The surface covered by this nanobody was a β-strand and the helices and loop around it, on a K Homology domain-containing protein from the DPANN group. All structures and outcomes described here were computed predictions, untested by experiment.

Target sequence: MQQKYLISETIKISPKRIGNLIGKQGVFKKNLEEKLNAKLTINSKEGTILCLLNDYDAYQKLNNIIIAISRGFSNKDVFLLLKPDFICSIIKLGNNKKTNIRQKSRIIGEKGKIKKSLERLCSVKISIYGKTICLIGKNKDMFLCQSAINNLLKGVKHNIALEILKKRKQEEKHNQENQ

Starting nanobody: QVQLQESGGGLVQAGGSLTLSCAVSGLPFSDLSTGWFRQAPGKEREFVAAISWDGSLTYYTDSVKGRFTISRDNAKNTVFLQMNSLKPEDTAVYYCAASRVFWLNPNLWGKGFDYWGQGTQVTVSS

Predicted starting complex, target first:
């Protein structure tokens, strides 16, 4: 007996990232379909996904997952968006090639150390892809991370930006313990 | 310095239509996500609509879905809000806003915009 779906929507996806949505042997796509009770039909040529679902909350999660994949996130990291209180944001980088390379270098750091420090200290996931930085995390963690990224893009030295972040995180922990 | 200037506000009868415009200068407009907020007398400013830097993502508050359309013209450095089927409840000062950040979760947009216009009054008579 064929399943009926109440929602039929088309989502755009970066053609370069379709393979990541499908996953090895189609496993990731099938896992998404199971968790969201959905049917996904991919048009690789058009860069579109026909999404059949029964729940608009599931559709919103799916849409955010597809956007996050298009912005360079791995399959593992985007599953966080199925959890309650996890949110996503996109930070635009400069279009000029020289500016874009400098901005990426500031956030990644030597051997990725700055990016790793931000992810650990803020409990967020960071994807740097093309002309964007995409973030996945919980609400207040995301604002802390965005503040640190903004400081780094303004040219604040790495050690100073991370020290400001550590101080803000410690102040938040202290405030929670006193409440 | 980034400047946002709204225009197109005014008095309109219920059921009518109005188009707001916002001219943006001081930063490359193609790097900015933009949005519209409104504030009615005695109420907090609330999110209305947002659009990403290339127009590929749009979000609306529930009360305006199907009636309002946000759009942008990057060649003119302008964001628009087309308001159809206006109701007295839409009466407010409407503010244009911009940010390098685009949130995929609407409840955060009031905190996520860095640059704001001065506002334009929209009054919908019954």

Residues were numbered sequentially along each chain, not by an antibody scheme, and all edits were in the binder. At the start, its CDR3 residues Arg100, Phe102 and Leu104 formed backbone hydrogen bonds with the target strand at Lys92, Ile90 and Cys88, respectively. Binder Trp103 and Leu108 rested against target Ile87 and Phe143. Trp53 and Leu57 of CDR2 added packing, while Ser30 and Asp31 of CDR1 supplied polar contacts. This design was the first incumbent, the best so far, on which each mutant was built and against which it was compared.

## Mutant 1: position 59

The mutant with tryptophan in place of Tyr59 was predicted to bind more weakly than the incumbent and was dropped. The CDR2 tyrosine had only grazed target Asn63, Asn64 and Ile67, whereas the larger indole lay against target Gln60. Extra bulk beside this largely polar patch apparently offered no advantage.

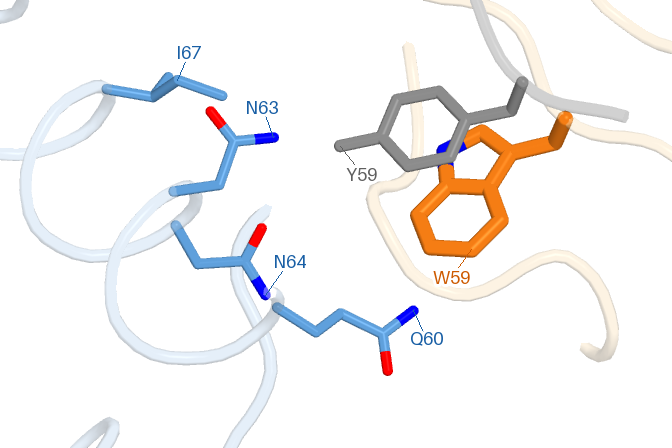
Tryptophan (orange) in place of Tyr59 (gray), with target Gln60, Asn63, Asn64 and Ile67 in blue. The close-ups each come from a single predicted structure, whose polar contacts are dashed; the text goes by what most predictions agree on, which may be fewer bonds.

## Mutant 2: positions 57 and 108

The binder with phenylalanine in place of Leu57 and valine in place of Leu108 was expected to bind less avidly than the incumbent, which stood. Position 57 still met target Ile67, and position 108 target Ile87 and Phe143. Binder Tyr59 gained a hydrogen bond to target Asn64, and binder Lys65 a salt bridge to target Glu9, so the contacts did not explain the decline.

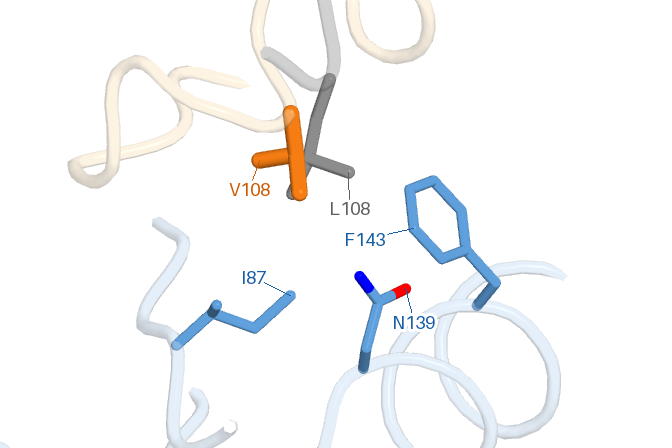
Valine in place of Leu108, with target Ile87, Asn139 and Phe143.

## Mutant 3: position 31

With tyrosine in place of Asp31, predicted engagement was roughly preserved, and the incumbent stayed. A salt bridge to target Lys92 gave way to packing against target Gly94, and hydrogen bonds from binder Ser30 and Arg100 to target Asn95 and Lys92 disappeared. The ring's new contact may have offset these polar losses.

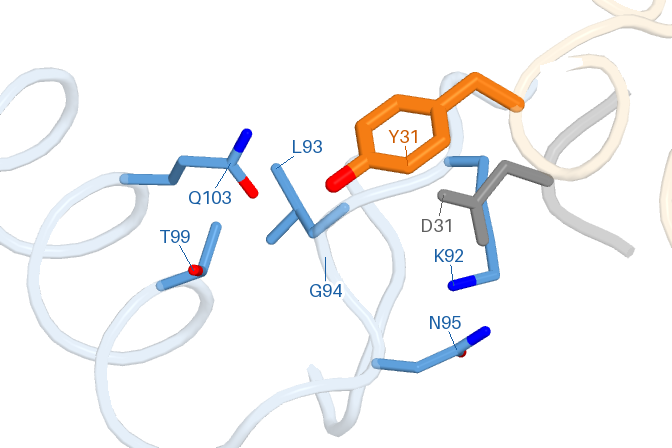
Tyrosine in place of Asp31, with target Lys92, Leu93, Gly94 and Asn95.

## Mutant 4: positions 30 and 104

In predicted binding, lysine in place of Ser30 with valine in place of Leu104 made the binder far inferior to the incumbent. Lys30 merely brushed target Asn95, to which serine had hydrogen-bonded. Val104 retained leucine's contacts with target Asn64, Ile67 and Cys88 and added Ile90, while binder Leu108 reached target Asn139. The loss could not be assigned to either edit, and both were discarded.

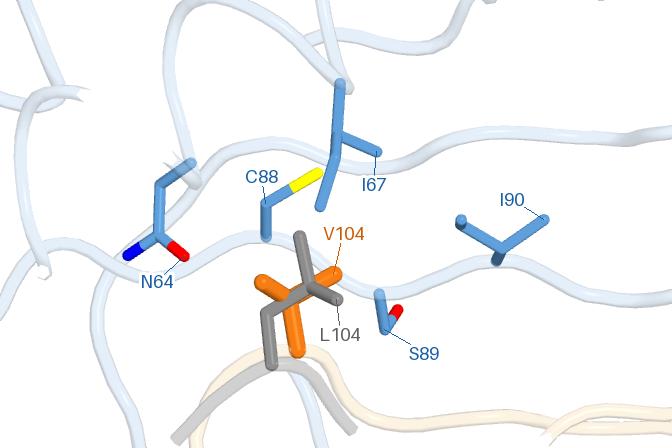
Valine in place of Leu104, with target Asn64, Ile67, Cys88, Ser89 and Ile90.

## Mutant 5: positions 57 and 103

The mutant with isoleucine in place of Leu57 and tyrosine in place of Trp103 showed stronger computed binding and became the incumbent. Position 57 stayed against target Ile67. Tryptophan had touched target Ile87, Ser89, Met142 and Phe143; tyrosine touched Ser89, Phe143 and Gln146, hydrogen-bonding to the last. Binder Val101 lost its packing with target Gln146, and binder Tyr59 gained a hydrogen bond to target Asn64. A hydroxyl-bearing ring plausibly suited this partly polar site, although neither edit was tested alone.

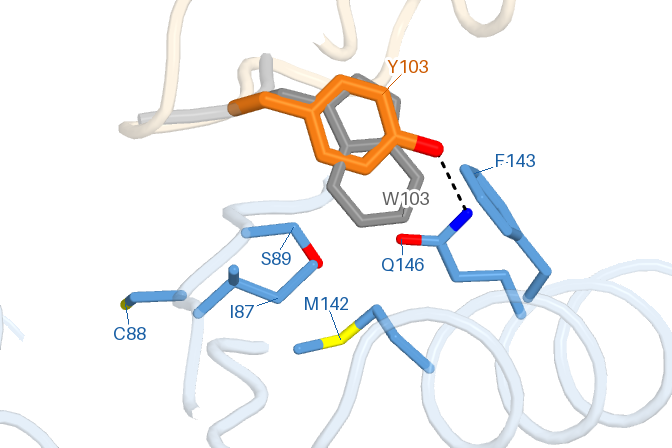
Tyrosine in place of Trp103, with target Ile87, Ser89, Met142, Phe143 and Gln146.

## Mutant 6: position 109

The binder with leucine in place of Trp109 was expected to bind more avidly than the incumbent and replaced it. Neither side chain made lasting contact with the target, but binder Leu104 gained packing against target Ile90. The benefit was presumably indirect, perhaps arising from how CDR3 settled.

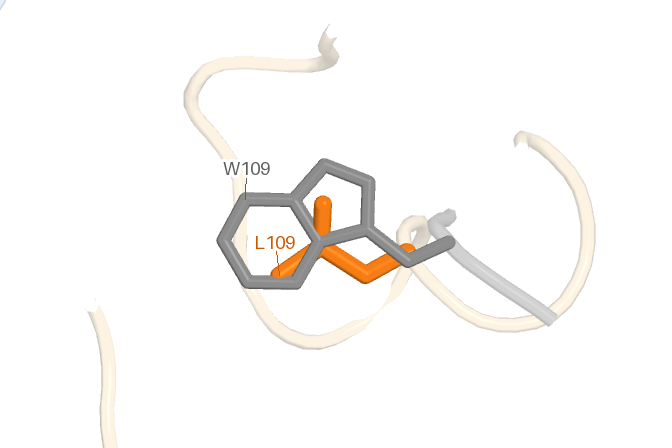
Leucine in place of Trp109, with no target residue near enough to draw.

## Mutant 7: position 104

When the binder took on valine in place of Leu104, its modelled engagement was severely impaired, and the edit was rejected. Packing against target Asn64, Ile67, Cys88 and Ile90 persisted, but a backbone hydrogen bond to Asn64 vanished, as did packing between binder Asp31 and target Lys92. The shorter, β-branched valine probably fitted less well, consistent with mutant 4.

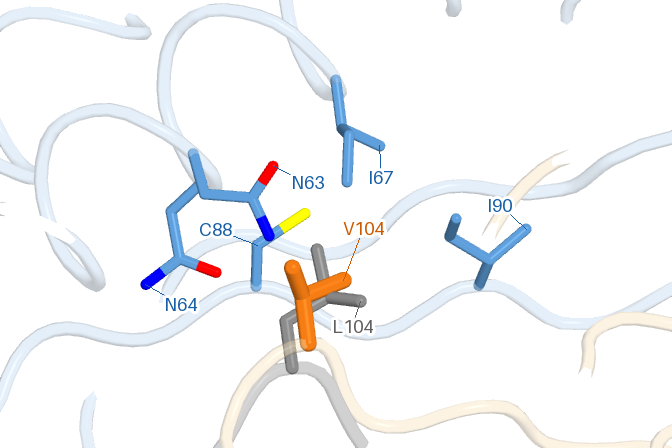
Valine in place of Leu104, with target Asn63, Asn64, Ile67, Cys88 and Ile90.

## Mutant 8: positions 103 and 108

In computed binding, tryptophan in place of Tyr103 with glycine in place of Leu108 left the binder inferior to the incumbent. Tryptophan resumed its earlier contacts without the hydrogen bond to target Gln146, and glycine, lacking a side chain, abandoned target Ile87 and Asn139. Binder Ser30 also lost its bond to target Asn95, and binder Asp31 its packing with target Lys92. Either edit could have been responsible, and neither was kept.

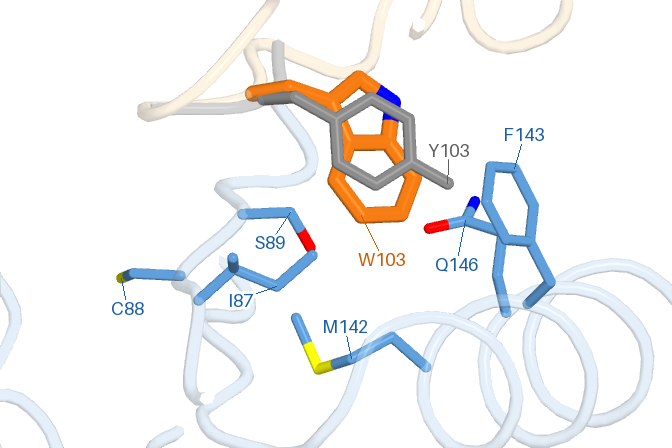
Tryptophan in place of Tyr103, with target Ile87, Ser89, Met142, Phe143 and Gln146.

## Mutant 9: position 102

The mutant with leucine in place of Phe102 was predicted to bind far more weakly than the incumbent and was dropped. It could not be reliably placed on the target. Phenylalanine's backbone hydrogen bond with target Ile90 did not explain this sensitivity, since leucine offers the same backbone; the ring may have supported the loop's shape.

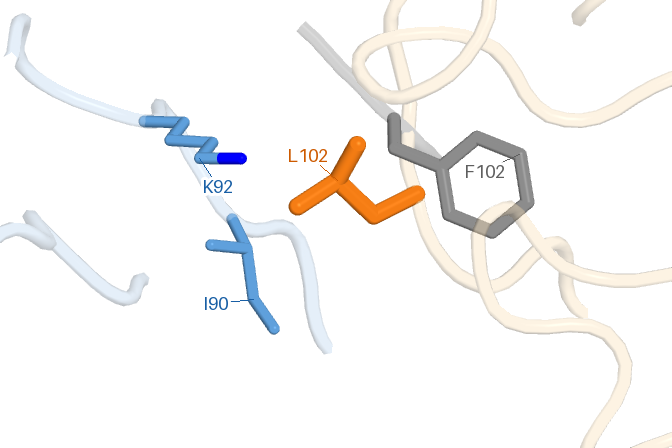
Leucine in place of Phe102, with target Ile90 and Lys92.

## Mutant 10: positions 30 and 31

The binder with glutamate in place of Ser30 and tyrosine in place of Asp31 was expected to bind much less avidly than the incumbent, which remained. The original pair had held target Asn95 and Lys92, but the mutant's binding geometry was uncertain. Because Tyr31 had been tolerated in an earlier background, suspicion fell on glutamate or the combination.

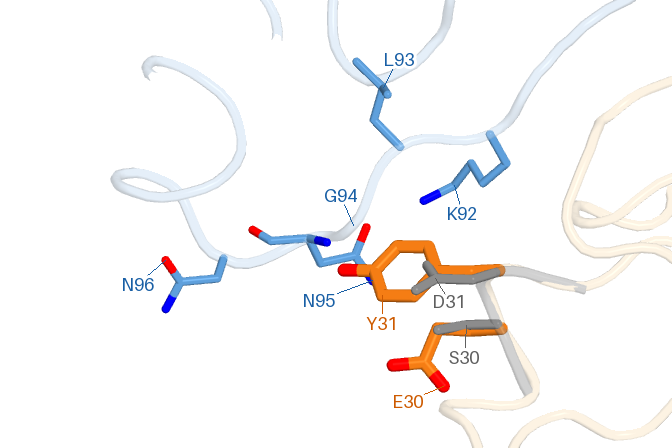
Glutamate in place of Ser30 and tyrosine in place of Asp31, overlaid on the earlier pose, with target Lys92 through Asn96.

## Mutant 11: positions 53 and 103

With isoleucine in place of Trp53 and phenylalanine in place of Tyr103, predicted engagement was greatly impaired, and both edits were discarded. No dependable complex emerged. Isoleucine lacked the broad ring that had covered target Ile90, Lys92 and Thr132, and phenylalanine had no hydroxyl to offer target Gln146. Either loss might have mattered.

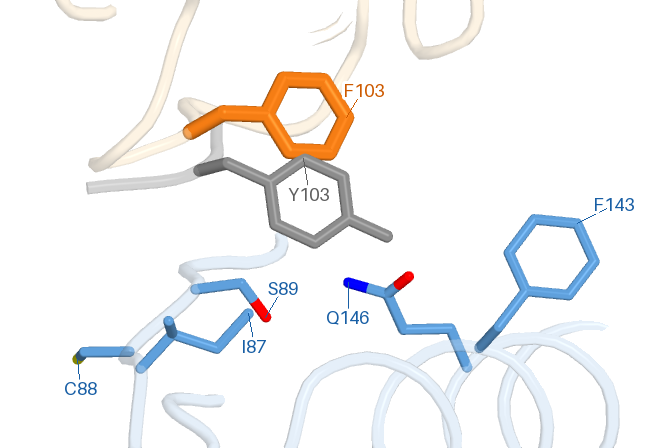
Phenylalanine in place of Tyr103, overlaid on the earlier pose, with target Ile87, Ser89, Phe143 and Gln146.

## Mutant 12: position 105

In modelled binding, aspartate in place of Asn105 put the binder about on par with the incumbent, which was retained. Both of these similarly shaped side chains lay against target Ile87, suggesting that this CDR3 position tolerated a negative charge without profiting from it.

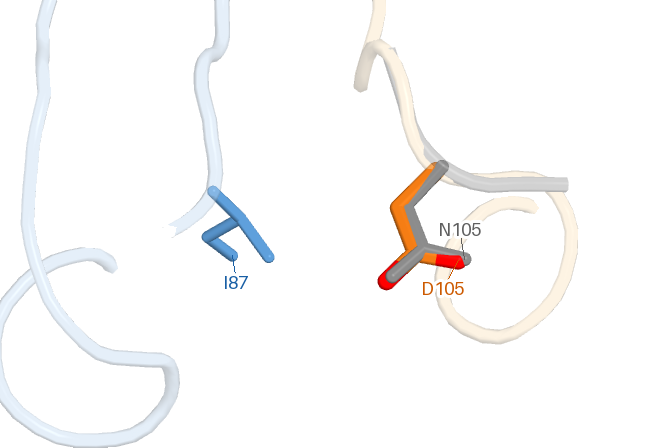
Aspartate in place of Asn105, with target Ile87.

## Mutant 13: positions 101 and 108

The mutant with threonine in place of Val101 and tyrosine in place of Leu108 showed stronger predicted binding and became the incumbent. Threonine, shaped like valine but polar, kept the packing against target Ile91 and Gln146 and added a hydrogen bond to Gln146. Tyr108 extended leucine's contacts with target Ile87 and Asn139 to Phe143, and binder Tyr103 gained target Met142. Both edits plausibly contributed, but their effects were not separated.

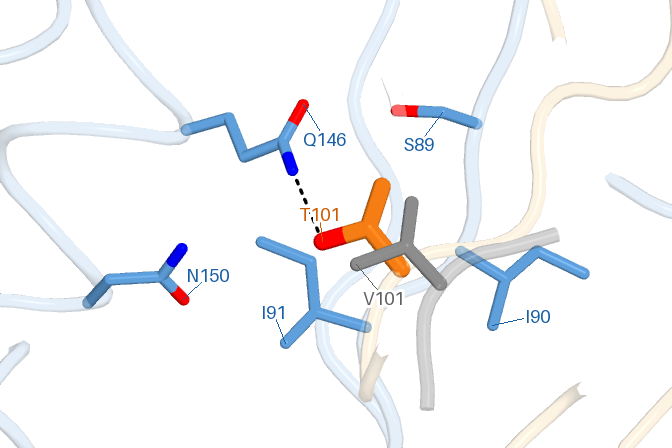
Threonine in place of Val101, with target Ser89, Ile90, Ile91, Gln146 and Asn150.

## Mutant 14: positions 31 and 114

The binder with asparagine in place of Asp31 and valine in place of Asp114 was expected to bind far less avidly than the incumbent and was rejected. Its position on the target was unresolved. Neutral asparagine could not sustain the salt bridge to target Lys92, nor could valine's side chain replace the CDR3 hydrogen bond to target Asn150, so either edit may have been costly.

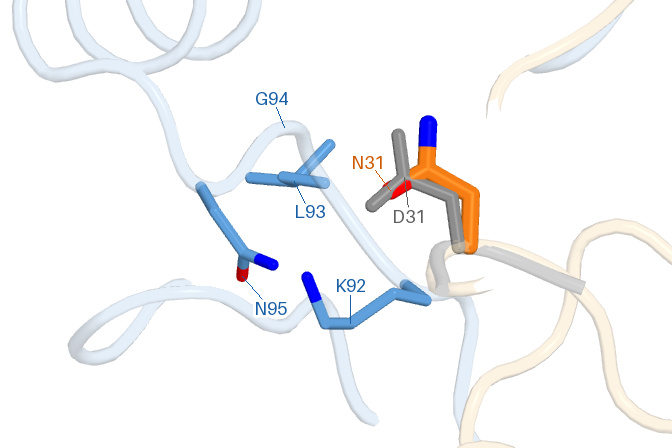
Asparagine in place of Asp31, overlaid on the earlier pose, with target Lys92 through Asn95.

## Mutant 15: position 30

When the binder took on glutamine in place of Ser30, its computed engagement was essentially preserved, and the incumbent stood. The longer side chain lost the hydrogen bond to target Asn95 and only skimmed that residue and target Lys92, suggesting that the bond was dispensable.

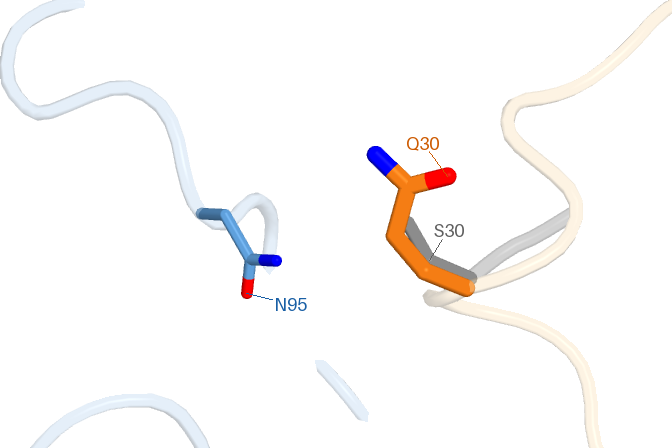
Glutamine in place of Ser30, with target Asn95.

## Mutant 16: position 108

In predicted binding, methionine in place of Tyr108 made the binder inferior to the incumbent, so tyrosine was kept. Both touched target Ile87, Asn139 and Phe143, leaving the difference unexplained by contacts alone. A rigid ring may have covered this patch better than a flexible chain.

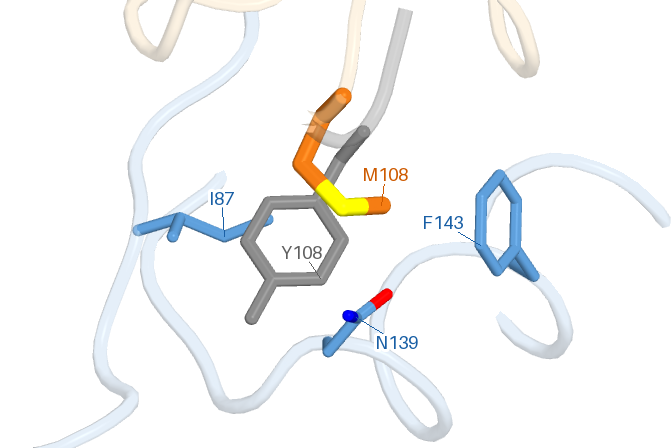
Methionine in place of Tyr108, with target Ile87, Asn139 and Phe143.

## Mutant 17: positions 102 and 103

The mutant with serine in place of Phe102 and arginine in place of Tyr103 was predicted to bind far more weakly than the incumbent and was dropped. No trustworthy bound arrangement was found. Phe102 had paired with the backbone of target Ile90, while Tyr103 had packed against target Ile87, Ser89, Met142 and Phe143 and hydrogen-bonded to Gln146 and the Met142 backbone. Removing both rings and bringing charge to a largely nonpolar site probably undermined the interface.

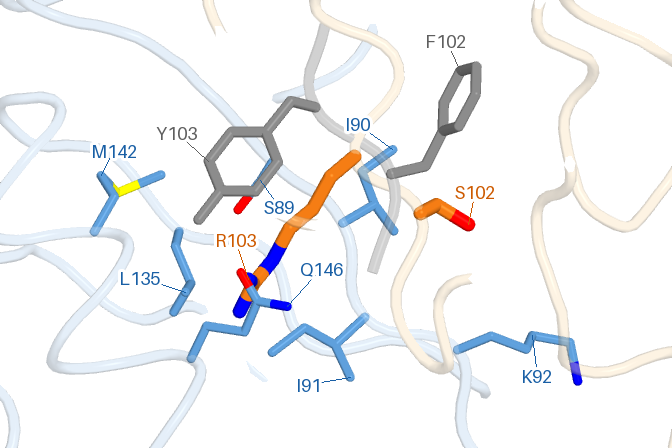
Serine in place of Phe102 and arginine in place of Tyr103, overlaid on the earlier pose, with target Ser89 through Lys92, Met142 and Gln146.

## The resulting design

The best design overall was mutant 13, predicted to bind far better than the start. It carried isoleucine in place of Leu57, threonine in place of Val101, tyrosine in place of both Trp103 and Leu108, and leucine in place of Trp109.

Final nanobody: QVQLQESGGGLVQAGGSLTLSCAVSGLPFSDLSTGWFRQAPGKEREFVAAISWDGSITYYTDSVKGRFTISRDNAKNTVFLQMNSLKPEDTAVYYCAASRTFYLNPNYLGKGFDYWGQGTQVTVSS

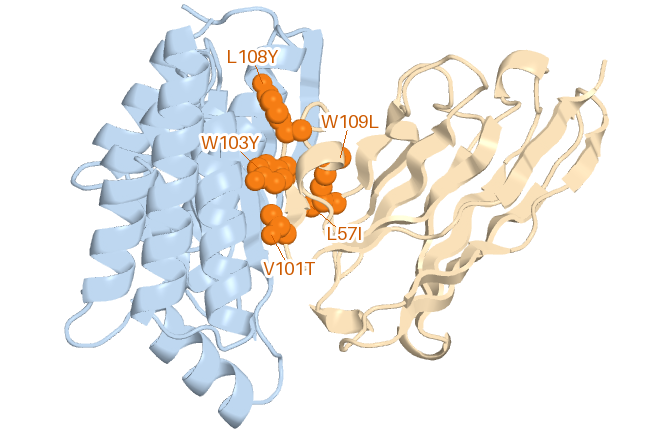
The final complex, with the target pale blue, the binder pale orange and side chains differing from the start as orange spheres.

The predictions favored a CDR3 whose backbone paired with the target strand from Cys88 to Lys92, with phenylalanine at binder position 102 and leucine at 104. They also favored hydroxyl-bearing binder residues, Thr101 and Tyr103, facing target Gln146, and binder Tyr108 over target Ile87 and Phe143, although each arrived alongside another edit. Leucine was preferred to tryptophan at binder position 109, outside the direct contacts. Around this core, the favored binder retained aromatic Trp53, an aliphatic residue at 57, and Asp31 and Asp114 for polar contacts.

Binder positions 30, 31 and 105 each tolerated a single substitution. The predictions argued most clearly against leucine at 102 and valine at 104, and less strongly against tryptophan at 59 and methionine at 108. They also strongly disfavored the paired edits that replaced both CDR1 contacts, both interface aspartates or two interface rings at once.